The target is an EIIA 2 family protein of the phosphoenolpyruvate-dependent sugar phosphotransferase system, from Gammaproteobacteria. The site combines hydrophobic side chains from a helix and a neighboring strand with loops rich in acidic residues.

Target sequence: MAALPVDRSEVLTYIGNEMLAKGVVHDTWPQALIAREAEFPTGIMLEQHAIAIPHCEAIHAKSSAIYLLRPTNKVHFQQADDDNDVAVSLVIALIVENPQQQLKLLRCLFGKLQQPDIVETLITLPETQLKEYFTKYVLDSDE

The starting binder, an antibody Fv: VH: QVQLVQSGAEVKKPGASVKVSCKASGYSWYMQNIHWVRQAPGQGLEWMGYIFFLKGTAKYNEKFKGKATMTSDTSASTAYMELSSLRSDDTAVYYCARPKSHMKPLAYWGQGTTVTVSS VL: DIVMTQSPSTLSASVGDRVTITCKASQSISNYLAWYQQKPGKAPKLLISDASTLQSGVPSRFSGSGSGTEFTLTISSLQPDDFATYFCQQYYSKPWTFGQGTKLEIK

Computed backbone of the complex, before any changes:
């Protein structure tokens, strides 16, 4: 990749370009992602770490995808439930094809990410193992 | 598009409790704060606090701590506010509301739920 | 708590009149001031945010001005639909607080 993103704006722009290049979103998605994060921030302080879950309306998606980004240095996102910023260790961008799917995925993600060991593993695991781990332990629920 | 639909009117005796519901519709708002505002008969508006819908964490106006308990149920897309140890001066219309954007004024309001406390 | 004081408490006016409602904050709230309209039996309706920003769908005869501690809501030419109670609200600091309301009545 190009230069590593160092702030929220750069992180969201980077993710937008990556998802466009992968063909999973319409050309409206990157701006919609930035606008949605500004309108309703997604920074969440969990037990030991903070995360962000950038997403926008399903009309901007071509197919469903999840993108994990682990910033080299923690990146400040505005906290979803307060006026303060949180220093985010993990960014999980969601691309979903319909609203029910998005809600179900957010509930699943949030349920699993309450477990500190899962979040710690997602932050520390070698990148080559990350996709398999996320699929098995975060997404693969008893739903 | 954005709708907040509240449960119906309640009549309660002093000492009882009541739980008002606020069902949110629309796809993208579960990462939102739902605010509660009360209006006693013939009086103005009082901000009670808010709940972050997904996490279920609430911030209360100190005046209402111990009186109000805010919770959420993401599977039902519903926020709740429970009022305990009801007194006659808890008689009011209770609104749920949410902003158009983060920490901005309340753009979308439920229809209100009248809670009447009488012996 | 920041106290919001509206004046007048009641205002009688005729269709076509220009009316002004004032809201004072007990300390500076910058421009974090909203105006709401409420009709009997209905939920409040947001008219203006950030002291002067007109909300979508609100008629242009409504305008807001002010910053710091003094704010005004102006209706340039009163229409029958405008008879209601108006509230200001600060969102500068928690707890968020409302003014006591101004009832706008038909003369």
């Amino acid at each position: 990749m190009a230069a590593l993103p160092v702030d929220r704006s750069e992180v969201l722009t980077y993710i937008g370009n990556e998802m466009l290049a992968k063909g999973v979103v319409h050309d409206t998605w990157p701006q919609a992602l930035i606008a949605r994060e500004a309108e309703f921030p997604t920074g969440i302080m969990l037990e030991q770490h903070a995360i962000a879950i950038p997403h926008c309306e399903a009309i901007h998606a071509k197919s469903s995808a999840i993108y994990l980004l682990r910033p080299t240095n923690k990146v400040h996102f505005q906290q979803a439930d307060d006026d303060n910023d949180v220093a985010v260790s993990l960014v999980i961008a969601l691309i979903v094809e319909n609203p029910q799917q998005q809600l179900k995925l957010l509930r699943c993600l949030f349920g699993k990410l309450q477990q500190p060991d899962i979040v710690e593993t997602l932050i520390t695991l070698p990148e080559t193992q990350l996709k398999e781990y996320f699929t098995k332990y975060v997404l693969d629920s008893d739903e | 598009q954005v709708q907040l639909v509240q449960s119906g009117a309640e009549v309660k005796k002093p000492g009882a409790s009541v739980k008002v519901s606020c069902k949110a519709s629309g796809y993208s708002w579960y990462m939102q704060n739902i605010h509660w505002v009360r209006q006693a008969p013939g009086q103005g508006l009082e901000w009670m606090g808010y709940i972050f819908f997904l996490k279920g964490t609430a911030k209360y106006n100190e005046k209402f701590k111990g009186k109000a308990t805010m919770t959420s149920d993401t599977s039902a897309s519903t926020a709740y506010m429970e009022l305990s140890s009801l007194r006659s001066d808890d008689t009011a219309v209770y609104y749920c509301a949410r902003p158009k954007s983060h920490m901005k004024p309340l753009a979308y309001w439920g229809q209100g739920t009248t809670v009447t406390v009488s012996s | 708590d920041i106290v919001m004081t509206q004046s007048p408490s009641t205002l009688s006016a005729s269709v076509g009149d220009r009316v002004t409602i004032t809201c004072k904050a007990s300390q500076s709230i910058s421009n974090y001031l909203a105006w709401y309209q409420q009709k009997p039996g209905k939920a409040p309706k947001l008219l203006i945010s950030d002291a002067s920003t007109l909300q979508s769908g609100v008629p242009s005869r409504f305008s807001g001005s002010g910053s710091g501690t003094e704010f005004t809501l102006t209706i340039s030419s009163l229409q029958p639909d405008d008879f209601a109670t108006y509230f200001c609200q600060q969102y500068y600091s928690k707890p968020w607080t409302f003014g006591q309301g101004t009832k706008l009545e038909i003369k």

All the structures and effects on binding described here are computed, and none has been measured. Binder residues carry H: for the heavy chain or L: for the light chain, and target residues have no prefix. Numbering runs sequentially along each chain instead of following an antibody scheme.

What does H:K55L, in CDR-H2, do to the starting design?

It is predicted to strengthen binding greatly, and it becomes the running best. The lysine hydrogen-bonds to the backbone of M45 and rests against F110. Leucine gives up that bond, keeps F110 and reaches I44, while H:M31 shifts from I44 to the target's H55. The likely reason for the gain is that a nonpolar side chain covers this hydrophobic patch without drawing a charge out of water.

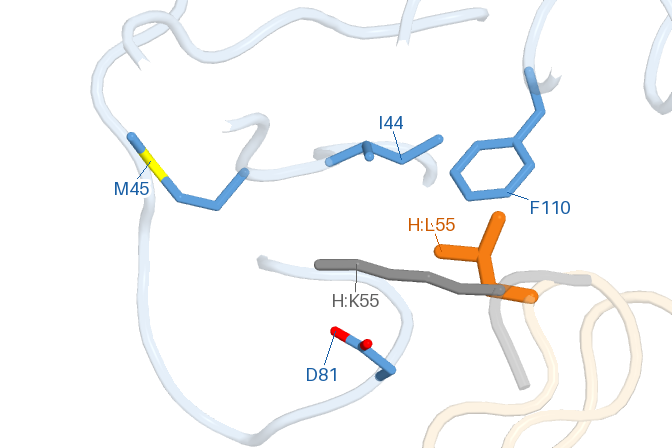
H:K55L beside I44, M45, D81 and F110, with the old side chain in gray, the new one in orange and the target's residues in blue. Here and below, any dashes link polar atoms that lie close in one sampled model; a bond that most other predictions lack is treated as absent in the text.

How does the running best respond to H:S28A in CDR-H1?

The variant is a better predicted binder, so the substitution is kept. Both side chains touch F40, but alanine lacks the hydroxyl that hydrogen-bonds to R36. Nearby, H:Y30 gains a hydrogen bond to the target's H55, and H:Y27 trades contact with R36 for contact with E39. These adjustments in the loop may outweigh the lost bond.

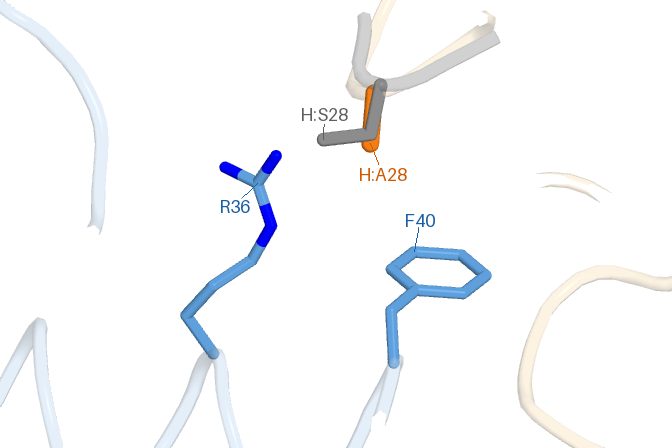
H:S28A with the target's R36 and F40.

What happens with H:H102R in CDR-H3?

The design falls far behind in the prediction and is dropped. Histidine makes a backbone-to-backbone hydrogen bond with E39, lies against P41 and A80, and bonds to the backbones of Q79 and D82. Arginine keeps most of this, leaves A80, and adds contacts with Q78, D83 and N84, including a salt bridge to D83. Its neighbors lose out, however: H:N33 no longer bonds to the A80 backbone, H:Y50 stops pressing against D81, and H:M103 leaves D82. The longer side chain probably disturbs the fit around the acidic loop, despite its complementary charge.

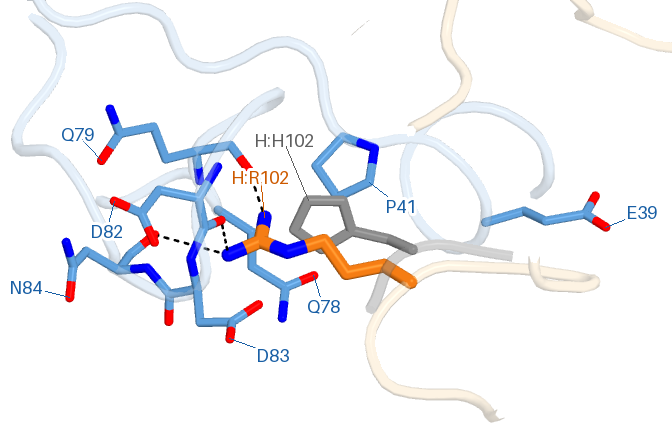
H:H102R among the target's E39, P41, Q78, Q79, D82, D83 and N84.

Does H:A28D, in CDR-H1, change the prediction?

It is predicted to be neutral, and alanine stays. Aspartate leaves F40 to form a salt bridge with R36 and a hydrogen bond with the target's H55. Meanwhile H:Y27 lets go of E39 and F40 and bonds to the backbones of C56 and E57. One set of contacts seems to replace another of similar worth.

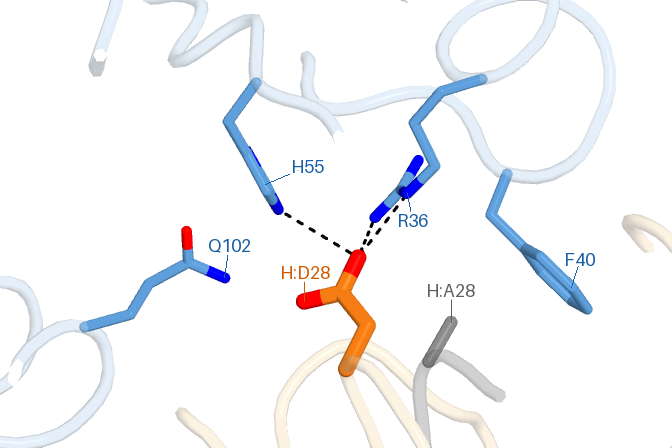
H:A28D with the target's R36, F40, H55 and Q102.

How does H:Q32V/H:F52H/H:M103R fare, with a substitution in each heavy-chain CDR?

It comes out ahead in the prediction, and all three substitutions are carried forward. Valine touches F40 as glutamine does, offering the ring a wholly nonpolar partner. Histidine keeps the phenylalanine's contacts with A80 and D81 but is more polar. Arginine retains the methionine's contact with D83, though not D82, and brings positive charge near the acidic loop. Elsewhere H:L55 reaches D81, while H:N33 and H:H102 lose bonds to the backbones of A80 and Q79, respectively. Each substitution is chemically plausible, but this trial cannot divide the credit.

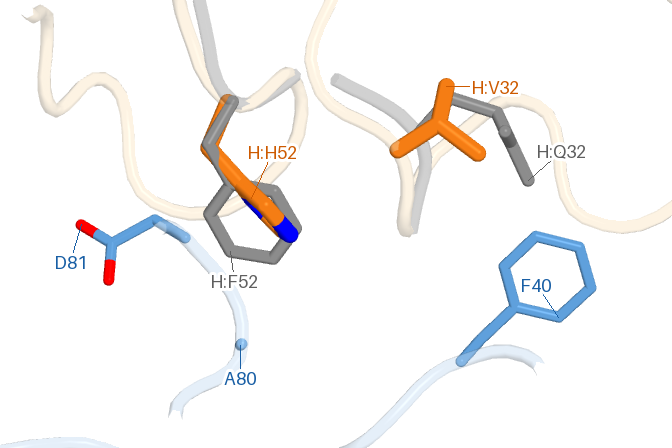
H:F52H and H:Q32V with the target's F40, A80 and D81.

What is the effect of H:Y27K/H:N33Y/H:R103K, across CDR-H1 and CDR-H3?

The combination is expected to reduce affinity sharply and is discarded. H:Y27 hydrogen-bonds to E39 and E57, whereas lysine forms a salt bridge with E39 and loses E57. H:N33 only grazes A80 and D81, while tyrosine bonds to the backbone from A80 to D82. H:K103 stays against D83 and adds a bond to its backbone. Alongside these changes, H:Y50 loses its hold on D81 and H:M31 leaves F40. The bulky new tyrosine may displace H:Y50, although no single substitution can be blamed.

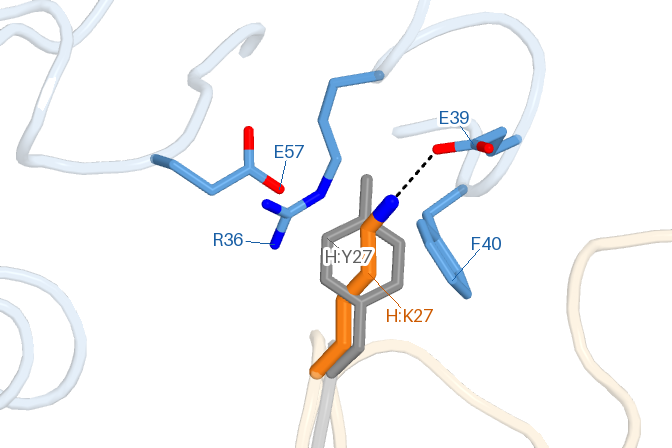
H:Y27K with the target's R36, E39, F40 and E57.

Where does H:T57K, in CDR-H2, leave the design?

It comes out about level in the prediction, so threonine remains. The threonine's hydrogen bond to D81 gives way to one from lysine to the M45 backbone, and H:N33 picks up the backbone of D81. This looks like an even exchange of polar contacts.

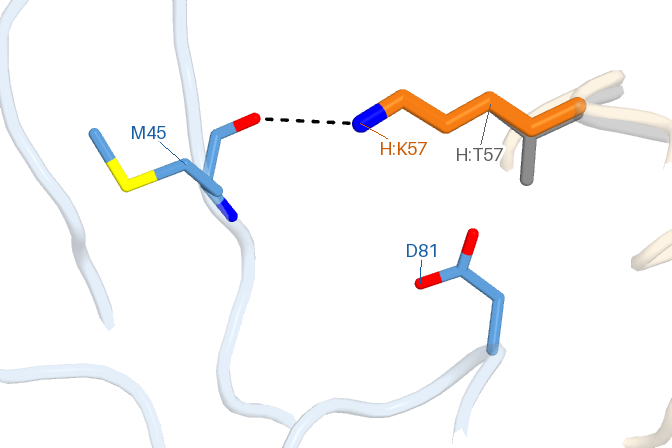
H:T57K with the target's M45 and D81.

What follows from H:H52L in the same loop?

The result is a poorer predicted binder, and histidine is retained. Leucine touches A80 and D81 just as histidine does, and H:Y27 gains some contact with E39, so the contacts do not explain the decline. One possibility is that a flat, polar ring suits the edge of an acidic loop better than a branched hydrocarbon does.

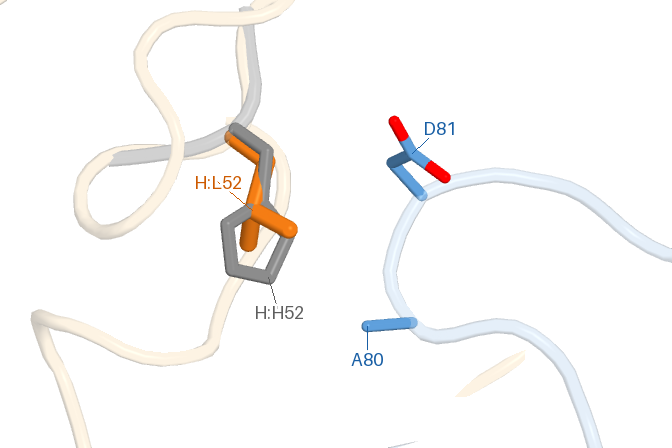
H:H52L with the target's A80 and D81.

How does H:Y50H, also in CDR-H2, compare with the running best?

Predicted binding is essentially unchanged, and the substitution is not adopted. Tyrosine leans on D81 and bonds to its backbone, while the shorter histidine hardly reaches it. H:N33 gains a bond to that same backbone and may compensate. This also suggests that the loss of the H:Y50 contacts is not enough to explain the result of H:Y27K/H:N33Y/H:R103K.

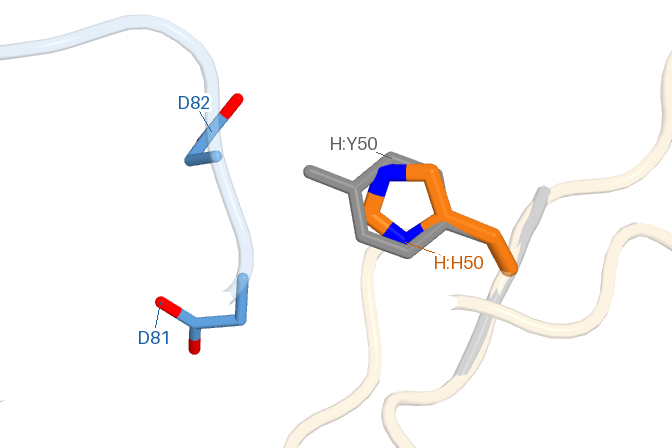
H:Y50H with the target's D81 and D82.

What does H:S101H do in CDR-H3?

It is expected to leave affinity about where it is, so serine stays. Histidine keeps the contact with E39 and extends to F40, and H:H102 regains its bond to the Q79 backbone. There appears to be room for a ring here, but the added contacts bring no clear advantage.

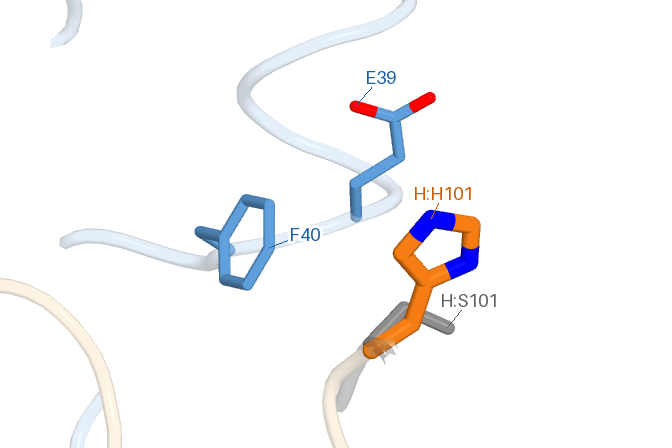
H:S101H with the target's E39 and F40.

How does the design respond to H:L55Y/H:K100E/H:R103G, spanning CDR-H2 and CDR-H3?

Together these are predicted to be neutral, and none is kept. Like leucine, tyrosine covers I44 and F110, but it swaps D81 for T42 and A80 and bonds to the T42 backbone. Position H:100 only brushes F40 with either charge, and glycine gives up the arginine's contact with D83. Around the acidic loop, H:N33 and H:H102 gain backbone bonds, and H:T57 settles against D81 as H:H52 leaves it. Each substitution may matter little, or gains and losses may cancel.

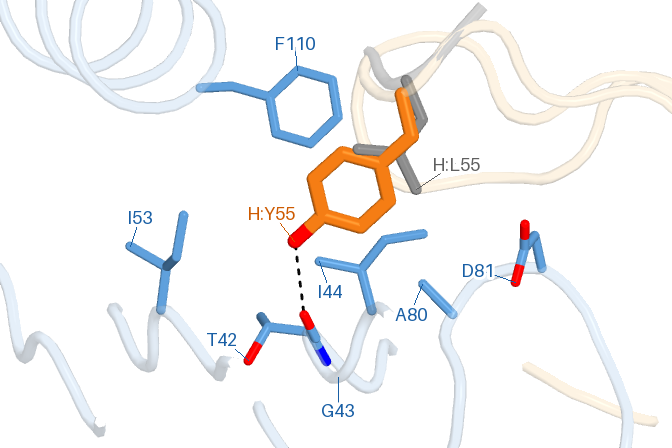
H:L55Y with target residues including T42, I44, A80, D81 and F110.

What comes of H:Y27E in CDR-H1?

The variant is neither a better nor a poorer predicted binder, and tyrosine stays. Glutamate still touches F40 but loses the hydrogen bonds to E39 and E57, placing its own negative charge near both. H:M31 also leaves F40. The contacts would suggest a penalty and do not explain its absence, though surrounding water may screen the repulsion.

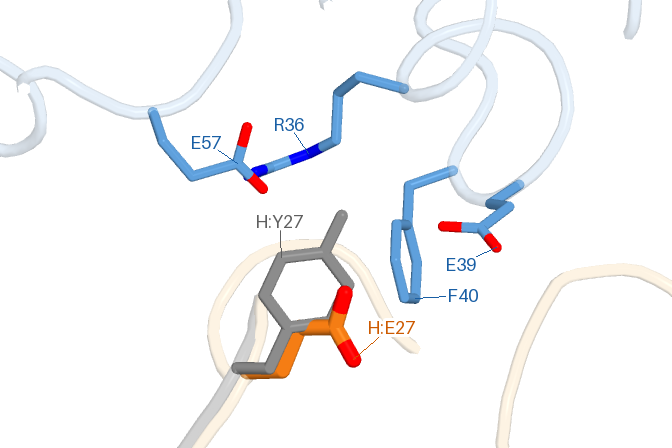
H:Y27E with the target's R36, E39, F40 and E57.

On the light chain, what is the effect of L:K94R in CDR-L3?

The prediction puts it roughly level with the running best, which keeps its lysine. That lysine forms salt bridges with D82 and D83, whereas arginine pairs only with D82. The framework residue H:T74 also loses its hydrogen bond to R107. Having a positive charge beside the acidic loop may matter more than the exact pairing.

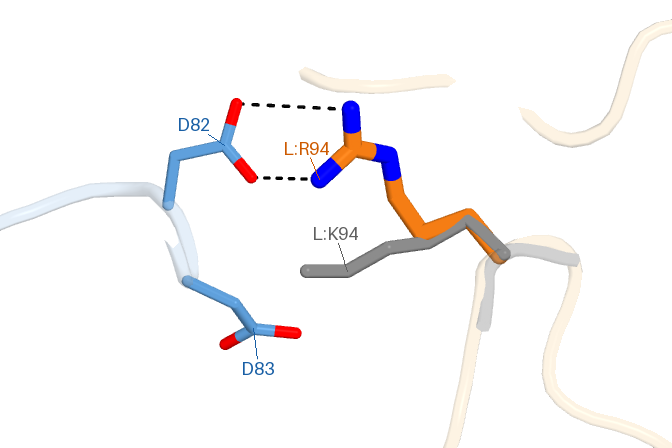
L:K94R with the target's D82 and D83.

How does H:A28Q/H:Y30W/H:Y50K fare, across CDR-H1 and CDR-H2?

It is predicted to weaken binding and is set aside. Glutamine keeps the alanine's contact with F40 and adds a hydrogen bond to R36. Tryptophan still lies against L103 and L106, but loses the tyrosine's hydrogen bonds to the target's R36, H55 and Q102. H:K50 preserves the bond to the D81 backbone without the ring's close contact, and both H:K59 and L:K94 lose their salt bridges to D82. The missing tyrosine bonds or crowding among positive charges could be responsible, but the trial does not separate them.

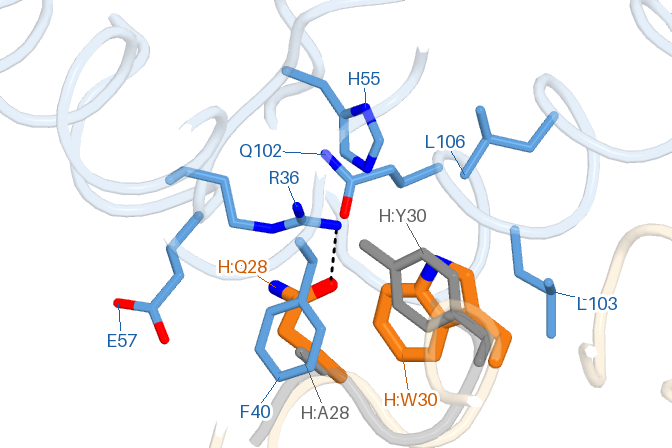
H:Y30W and H:A28Q with target residues including R36, F40, H55, Q102, L103 and L106.

The overall best design carries H:S28A/H:Q32V/H:F52H/H:K55L/H:M103R. It is a far better predicted binder than the start, and its interface is modelled with confidence.

Its sequence: VH: QVQLVQSGAEVKKPGASVKVSCKASGYAWYMVNIHWVRQAPGQGLEWMGYIHFLLGTAKYNEKFKGKATMTSDTSASTAYMELSSLRSDDTAVYYCARPKSHRKPLAYWGQGTTVTVSS VL: DIVMTQSPSTLSASVGDRVTITCKASQSISNYLAWYQQKPGKAPKLLISDASTLQSGVPSRFSGSGSGTEFTLTISSLQPDDFATYFCQQYYSKPWTFGQGTKLEIK

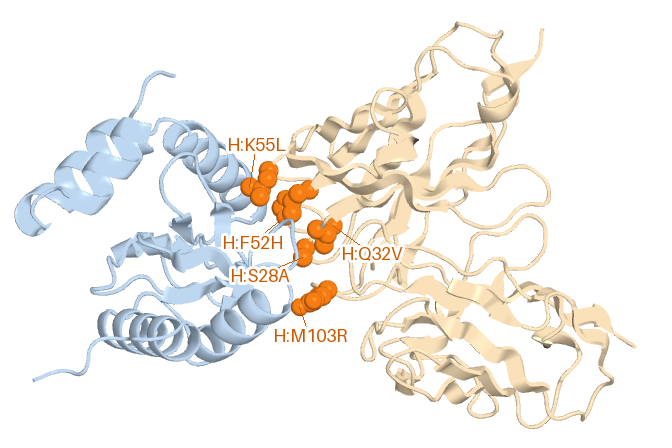
The whole final complex, with the target in pale blue, the binder in pale orange and the side chains that differ from the start as orange spheres.

Against this target, the predictions favor a hydrophobic side chain at H:55, covering I44 and F110, in place of lysine. Beside F40 they prefer alanine to serine at H:28, with aspartate doing about as well as alanine. The best design also uses H:Y30 to combine contact with L103 and L106 with nearby hydrogen bonds, although that position is never tested alone. H:V32 and H:R103 are supported only as part of a combination.

At the acidic loop, the predictions favor histidine over leucine at H:52, and strongly favor histidine over arginine at H:102. H:K59 and L:K94 supply the modelled salt bridges, with arginine tolerated at L:94. The single substitutions tried at H:27, H:50, H:57 and H:101 make little predicted difference. The changes to avoid appear to be those that add bulk or positive charge around the acidic loop at the expense of neighboring contacts, even when the new side chain makes attractive bonds of its own.